# Fitting an antibody to a cytochrome b5 domain

The surface this antibody Fv covered was mostly loop, with a little helix and strand, and it mixed aromatic rings and a proline with charged side chains. It belonged to a cytochrome b5 heme-binding domain-containing protein from Bacillota.

Target sequence: MEEITVEKTFTLKELAHYNGQDGAPAYIAVDGVVYDVSQRSAWKNGQHHGYKAGNDFSEQIKRAPHEKSVLPRLPKVGKLIN

Starting antibody: VH: QVQLQESGPGLVKPSETLSLTCTVSGFSISDDNWHWVRQAPGKGLEWLGVIYYSGKTKYNTPFTSRLTISVDTSKNQFSLKLSSVTAADTAVYYCARSYRLAFDHWGQGTLVTVSS VL: EIVLTQSPDFQSVTPKEKVTITCRASQSVLLLLHWYQQKPDQSPKLLIKHVNELASGIPSRFSGSGSGTDFTLTINSLEAEDAATYYCQQSLKGIWTFGQGTKLEIK

Predicted structure:
Amino acid sequence: MEEITVEKTFTLKELAHYNGQDGAPAYIAVDGVVYDVSQRSAWKNGQHHGYKAGNDFSEQIKRAPHEKSVLPRLPKVGKLIN
Amino acid sequence: QVQLQESGPGLVKPSETLSLTCTVSGFSISDDNWHWVRQAPGKGLEWLGVIYYSGKTKYNTPFTSRLTISVDTSKNQFSLKLSSVTAADTAVYYCARSYRLAFDHWGQGTLVTVSS
Amino acid sequence: EIVLTQSPDFQSVTPKEKVTITCRASQSVLLLLHWYQQKPDQSPKLLIKHVNELASGIPSRFSGSGSGTDFTLTINSLEAEDAATYYCQQSLKGIWTFGQGTKLEIK
Repeated sequence: MEEITVEKTFTLKELAHYNGQDGAPAYIAVDGVVYDVSQRSAWKNGQHHGYKAGNDFSEQIKRAPHEKSVLPRLPKVGKLIN
Repeated sequence: QVQLQESGPGLVKPSETLSLTCTVSGFSISDDNWHWVRQAPGKGLEWLGVIYYSGKTKYNTPFTSRLTISVDTSKNQFSLKLSSVTAADTAVYYCARSYRLAFDHWGQGTLVTVSS
Repeated sequence: EIVLTQSPDFQSVTPKEKVTITCRASQSVLLLLHWYQQKPDQSPKLLIKHVNELASGIPSRFSGSGSGTDFTLTINSLEAEDAATYYCQQSLKGIWTFGQGTKLEIK
């Protein structure tokens, strides 16, 4: 049980820095949860089928059921706020 | 497994160009981002610049007119050229790899002295 | 330019004690703050990345905390081999900077 873990939070502007470019980690937000997609080959260089990491992917994932099924296996980094 | 080794002249005359090479082993240079960092004697660390896997470079502001970082993929090396050196450029020079924006591998460092 | 200011510049410490080093950024660096250890005549070594993630092989007595502008490196029970200079480093945007360093010595 983790009692003192402070949950990390991100605004959309902050999330945009985690775009997989220039060595940055690649993060996406889905339904208020921020996931690390850096280790996924499908997100090489922070891009996936024209979508860019560093963004809220909640609408786009509705049309990508295979990508939605992967979410439980991705590292969760924190929560999207504002 | 990943090893970095700096090489180049240890003595450079003022106004000349300081030239260093970093040889990378254990990993392909085309896959990562490669940096130069220096440390003047008794001083702290100073980031000089980076060459990204894309070939794009970025240099720290004081060095934009004097610094060139380049890569030679056939030799698995990247290099630094710093023109118009003065005594203020005397330092230990490190090459380093960044992974997820942190320096996870460093060379041993090589001292370069700028003196007439 | 993002300036990182460490405190203290120097600390003489008794083994087994807790040591705290701070790093303050002149503007938010989010979670893009990393810590390095440098022993005399050696290259820096990554201790902690992204505020609180221990690098491979780093003893659990090292920990990190903070966010935004205020960050802390903690050594919970100092060992003699921890005598070194410690640097924080930010990797926000394209211009990276280091703190000025904190030197720890053993009493």

All structures here were predicted, and every binding outcome was calculated from their interfaces rather than measured. Each round compared a variant with the reference, the best design up to that point. Antibody residues are labelled heavy or light and numbered sequentially along each chain; residues without either label belong to the target.

## Round 1: heavy Tyr53 to Leu, light Leu30 to Gln

Heavy Tyr53 lay against Asn45 and hydrogen-bonded to it, while light Leu30 rested on Glu14, His17 and Tyr18. Replacing both was predicted to impair binding severely. The variant could not be placed reliably on the target, leaving the cause unclear.

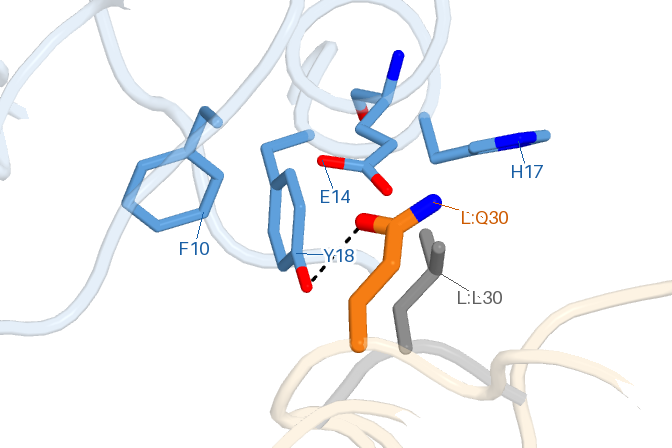
Light Leu30 to Gln near target Glu14, His17 and Tyr18, with the old side chain gray, the new one orange and target residues blue. In every panel, a dashed line is a polar contact in that particular model; the discussion ignores those that don't recur across predictions.

## Round 2: heavy Asn33 to Gln, heavy Lys56 to Thr, light Leu31 to Gln

Heavy Asn33 grazed Asp22 and Gly23, heavy Lys56 formed a salt bridge with Asp22, and light Leu31 lay against Lys8 and Phe10. Computed binding went down sharply, and no dependable pose emerged. Removing a charge pair and making a hydrophobic contact polar may both have contributed.

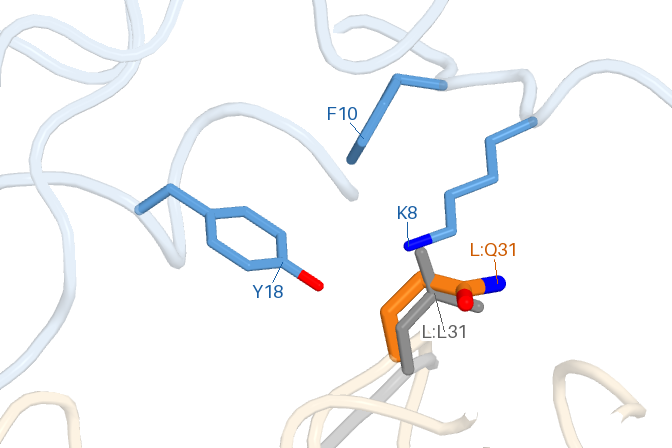
Light Leu31 to Gln near target Lys8, Phe10 and Tyr18.

## Round 3: light Trp96 to Tyr

Light Trp96, in CDR-L3, had no consistent target contact. With tyrosine there, computed binding was about level, and the reference stayed. The new ring only brushed Asp22, while heavy Arg100 lost its hydrogen bond to Ser38.

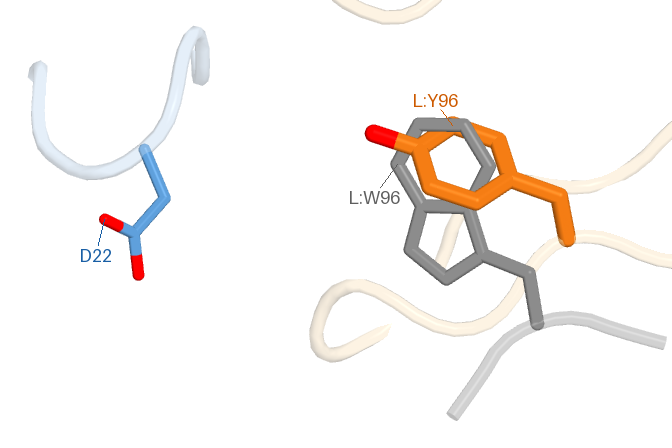
Light Trp96 to Tyr near target Asp22.

## Round 4: heavy Tyr52 to Ile, heavy Tyr53 to Asn, light Leu30 to Asp

Heavy Tyr52 leaned on Asp22, heavy Tyr53 on Asn45, and light Leu30 on Glu14, His17 and Tyr18. The calculation strongly disfavored their replacements. An aspartate near Glu14 might have been repelled, but there was no trustworthy pose to check.

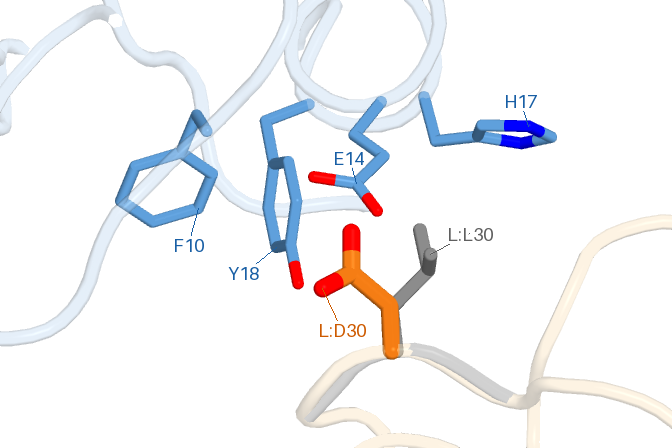
Light Leu30 to Asp, overlaid on the earlier design's pose, near target Glu14, His17 and Tyr18.

## Round 5: heavy Tyr53 to His, light His50 to Phe

Heavy Tyr53 hydrogen-bonded to Asn45, and light His50 just reached Lys8 and Pro25. Exchanging these rings sent computed binding far down. The variant's placement was too uncertain for contacts to explain why.

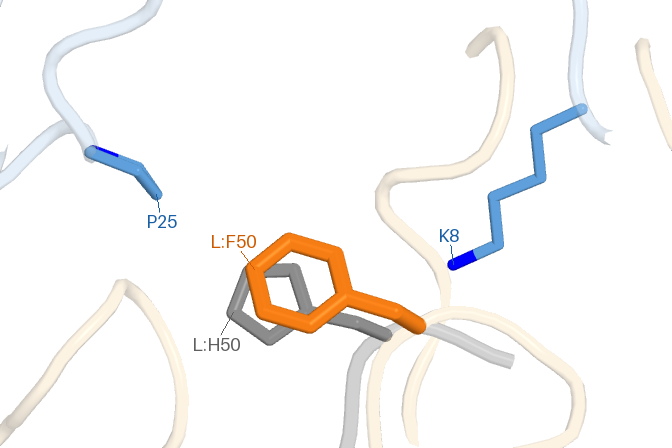
Light His50 to Phe near target Lys8 and Pro25.

## Round 6: heavy Tyr52 to Phe, heavy Tyr53 to Ser

These neighboring CDR-H2 tyrosines met Asp22 and Asn45, respectively. The replacements were predicted to improve binding, and the variant became the reference.

Heavy Phe52 still sat against Asp22, whereas heavy Ser53 made no lasting contact. The Asn45 hydrogen bond was apparently dispensable, though the contacts did not explain the gain.

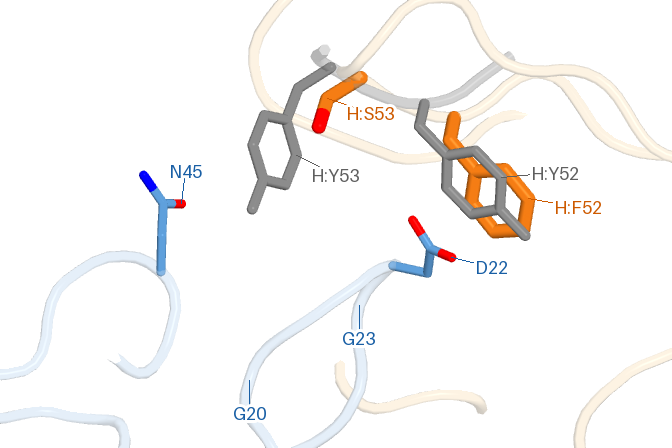
Heavy Tyr52 to Phe and heavy Tyr53 to Ser near target Asp22, Gly23 and Asn45.

## Round 7: heavy Asn33 to Gln, light His50 to Trp

Heavy Asn33 skimmed Asp22 and Gly23. Light His50 now rested on Pro25 and made a backbone hydrogen bond to Lys8. The larger pair was disfavored by the calculation.

Heavy Gln33 pressed on Gly23, and light Trp50 on Tyr18 and Pro25, but the Lys8 bond disappeared and light Leu31 left Phe10. The added bulk may have displaced useful contacts.

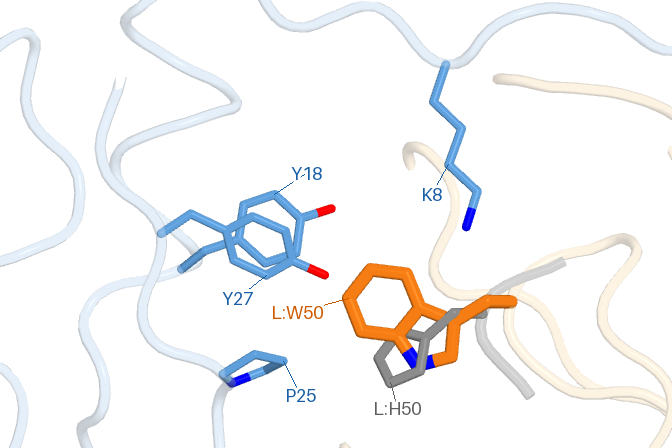
Light His50 to Trp near target Lys8, Tyr18 and Pro25.

## Round 8: heavy Arg100 to His, light Leu30 to Glu

Heavy Arg100, in CDR-H3, lay along Pro25, with a salt bridge to Asp36 and a hydrogen bond to Ser38. Light Leu30 touched Glu14 and His17. Computed binding went down.

The antibody adopted a different pose, with heavy His100 hydrogen-bonding to the Gln39 backbone and light Glu30 to Tyr18 and Tyr27. The glutamate also paired with Lys8, but these polar links apparently did not repay what was lost.

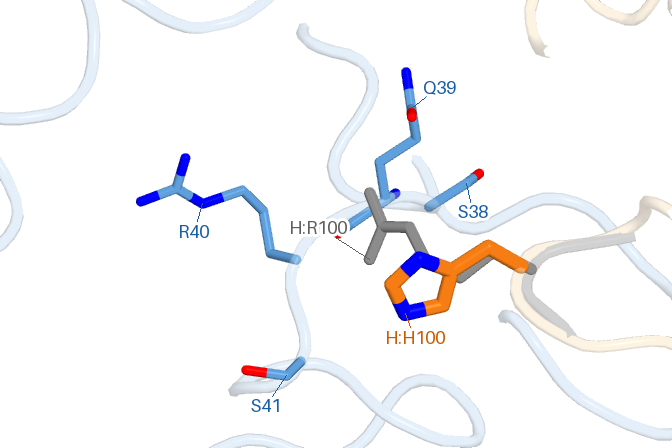
Heavy Arg100 to His near target Ser38 and Gln39, with the old binder overlaid on the new pose.

## Round 9: heavy Arg100 to Met, light Leu31 to Phe, light Leu92 to Thr

Heavy Arg100 engaged Pro25, Asp36 and Ser38, light Leu31 met Lys8 and Phe10, and light Leu92 touched His17. The calculation favored the three replacements, and all were carried forward.

Heavy Met100 lay on Pro25 and Ser38, without the salt bridge. Light Phe31 covered Lys8 and Phe10 and made a backbone hydrogen bond to Tyr18, while light Thr92 had no regular partner. Better nonpolar packing was a plausible reason, though this round could credit no single replacement.

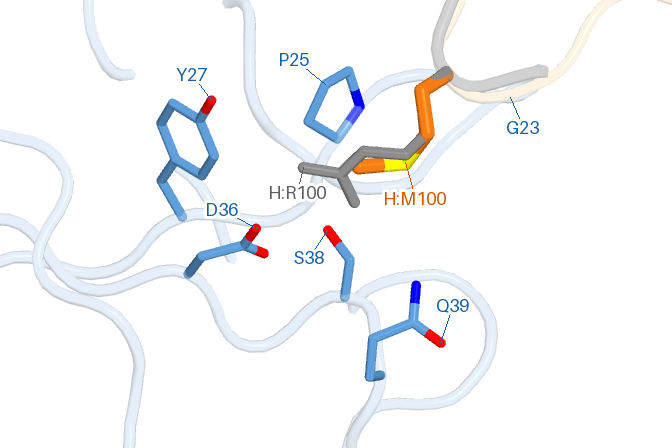
Heavy Arg100 to Met near target Pro25, Asp36 and Ser38.

## Round 10: heavy Met100 to Gln, light Leu30 to Tyr

Heavy Met100 spanned Pro25 and Ser38, and light Leu30 nestled among Glu14, His17 and Tyr18. This pair of replacements was predicted to impair binding.

Heavy Gln100 kept only Pro25. Light Tyr30 gained a hydrogen bond to His17 but lost Tyr18, so poorer packing at either position may have been responsible.

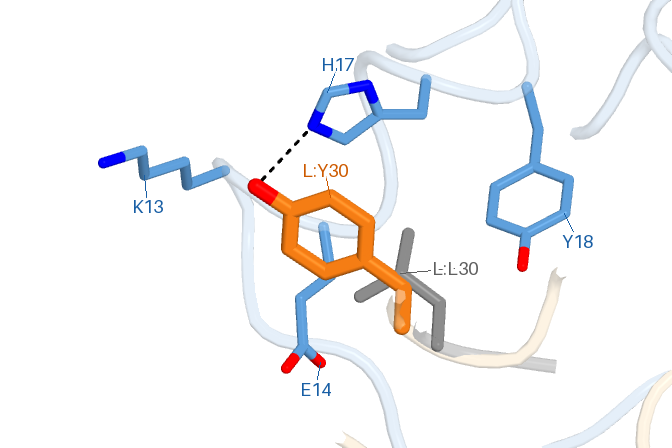
Light Leu30 to Tyr near target Glu14, His17 and Tyr18.

## Round 11: light Phe31 to Leu

Light Phe31, in CDR-L1, lay over Lys8 and Phe10, its backbone bonded to Tyr18. Restoring leucine lowered computed binding. All those contacts survived, suggesting that the broad aromatic ring simply filled the patch better.

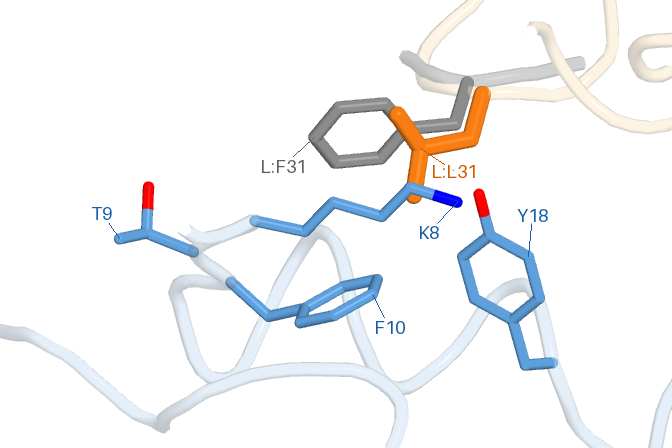
Light Phe31 to Leu near target Lys8, Phe10 and Tyr18.

## Round 12: heavy Met100 to Asp

Heavy Met100 laid a long, neutral side chain against Pro25 and Ser38. Aspartate was heavily disfavored by the calculation. It scarcely reached Gly23 and Pro25, and light Phe31 lost its bond to Tyr18. The acid was probably too short to pack and may have been repelled by Asp36.

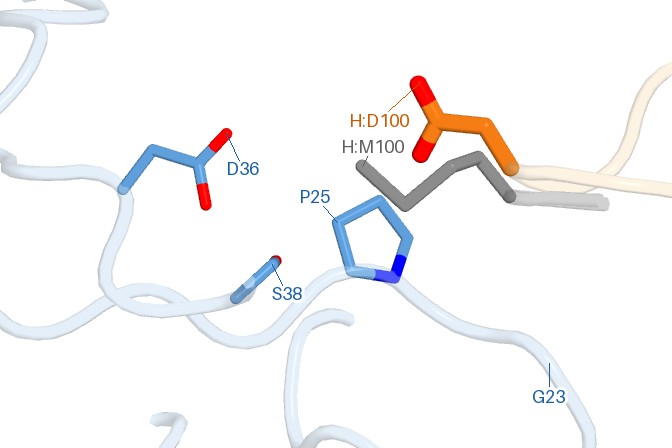
Heavy Met100 to Asp near target Pro25, Asp36 and Ser38.

## Round 13: heavy Asn33 to His, heavy Phe52 to Tyr

Heavy Asn33 brushed Asp22 and Gly23, and heavy Phe52 leaned on Asp22. Computed binding hardly moved, so neither replacement was kept. Heavy His33 packed against both residues and hydrogen-bonded to the Gly23 backbone, while heavy Tyr52 stayed on Asp22. The extra contacts brought no evident advantage.

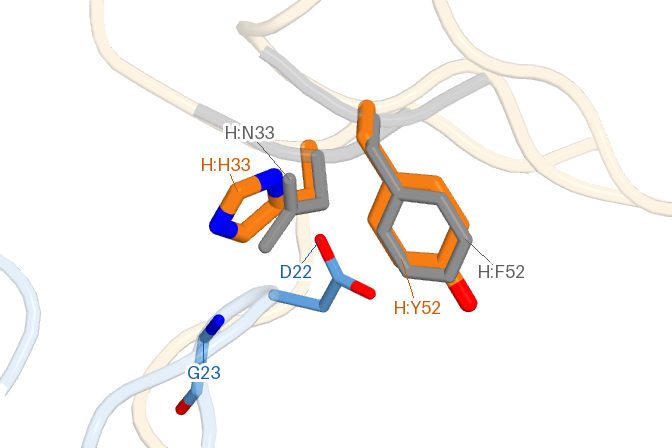
Heavy Asn33 to His and heavy Phe52 to Tyr near target Asp22 and Gly23.

## Round 14: heavy Leu101 to Ile, light His50 to Tyr, light Glu53 to Asn

Heavy Leu101 covered Gly23, Ala24 and Pro25. Light His50 met Lys8 and Pro25, and light Glu53 formed a salt bridge with Lys8. Together, the replacements were predicted to impair binding greatly. With no reliable pose, crowding near Pro25 and the lost charge pair remained only possible causes.

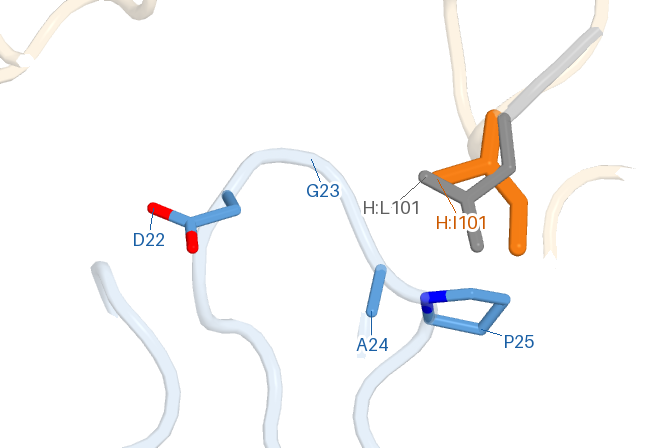
Heavy Leu101 to Ile near target Gly23, Ala24 and Pro25.

## Round 15: heavy Leu101 to Lys, light His50 to Gln, light Thr92 to Gly

Heavy Leu101 ran from Gly23 to Pro25, light His50 contacted Lys8 and Pro25, and light Thr92 lacked a steady partner. The calculation disfavored this set.

Heavy Lys101 retained only Ala24. Light Gln50 kept the Lys8 bond and added one to Tyr27, but left Pro25, which light Leu32 now reached. Placing a charge against this largely nonpolar stretch may have been costly.

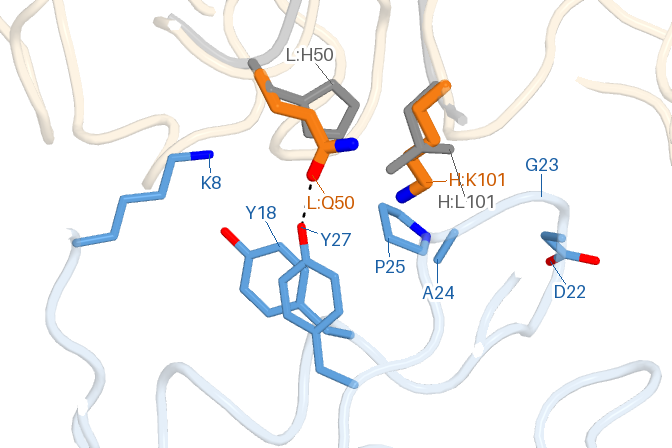
Heavy Leu101 to Lys and light His50 to Gln near target Lys8, Ala24, Pro25 and Tyr27.

## Round 16: heavy Leu101 to Gly

This replacement removed the CDR-H3 side chain lying on Gly23, Ala24 and Pro25. Computed binding went up, making the variant the reference.

Heavy Gly101 formed a backbone-to-backbone hydrogen bond with Gly23. Heavy Lys56 also gained packing on Asp22, and light Leu32 on Pro25. Losing the side chain probably let the target loop settle closer.

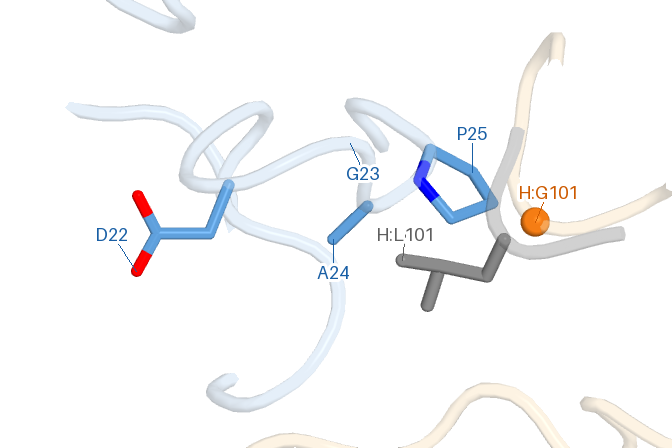
Heavy Leu101 to Gly near target Asp22, Gly23, Ala24 and Pro25.

## Round 17: heavy Met100 to His, light Leu32 to Val, light Asn52 to Asp

Heavy Met100 sat on Pro25 and Ser38, and light Leu32 on Tyr18 and Pro25, while light Asn52 grazed Val6 and Lys8. A large drop in computed binding followed.

Heavy His100 kept only Pro25, and light Val32 hardly reached Tyr18. The thinner packing seemingly outweighed a new salt bridge between light Asp52 and Lys8.

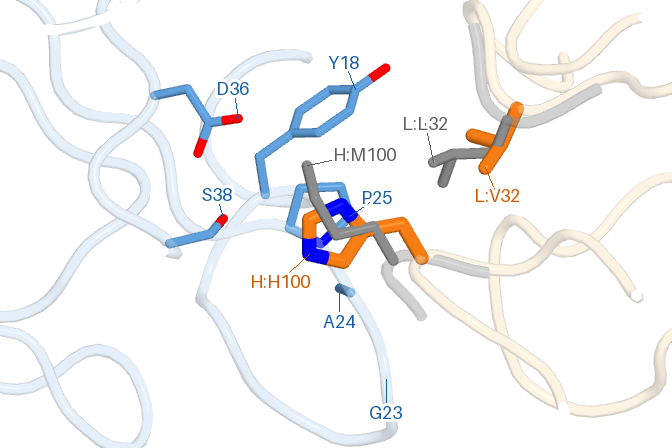
Heavy Met100 to His and light Leu32 to Val near target Tyr18, Pro25 and Ser38.

## What this target wants from a binder

The round 16 variant, which also carried the replacements from rounds 6 and 9, ranked highest. Its computed binding was far above that of the start, and its interface was predicted with moderate confidence.

Highest-ranked antibody: VH: QVQLQESGPGLVKPSETLSLTCTVSGFSISDDNWHWVRQAPGKGLEWLGVIFSSGKTKYNTPFTSRLTISVDTSKNQFSLKLSSVTAADTAVYYCARSYMGAFDHWGQGTLVTVSS VL: EIVLTQSPDFQSVTPKEKVTITCRASQSVLFLLHWYQQKPDQSPKLLIKHVNELASGIPSRFSGSGSGTDFTLTINSLEAEDAATYYCQQSTKGIWTFGQGTKLEIK

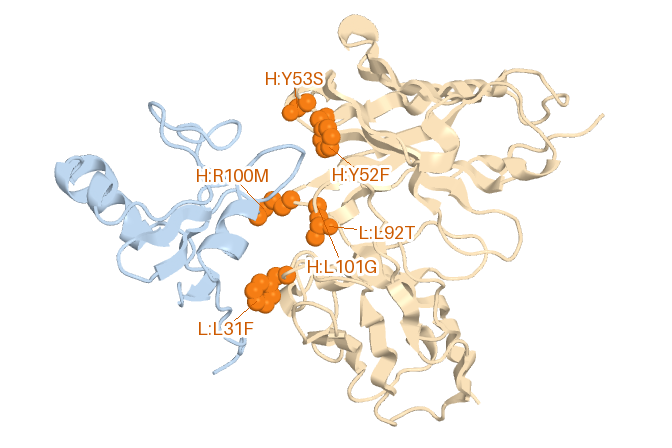
The whole final complex, with the target pale blue, the binder pale orange and side chains that differ from the start as orange spheres.

Along the target loop from Asp22 to Pro25, the predictions favored a close fit: glycine at heavy 101 to meet the Gly23 backbone, and a long, neutral methionine at heavy 100 across Pro25 and Ser38. An aromatic ring at heavy 52 and the positive charge of heavy Lys56 held Asp22.

On the neighboring patch, they favored phenylalanine over leucine at light 31, against Lys8 and Phe10. The best design also kept hydrophobic leucines at light 30 and 32 around Tyr18, with light His50 and light Glu53 engaging Lys8, although none of these four was varied alone.

The clearest thing to avoid was aspartate at heavy 100. Combinations that put polar side chains at light 30, enlarged light 50 or shortened light 32 were also disfavored. Overall, the predictions favored snug packing and backbone hydrogen bonds over additional side-chain polar contacts.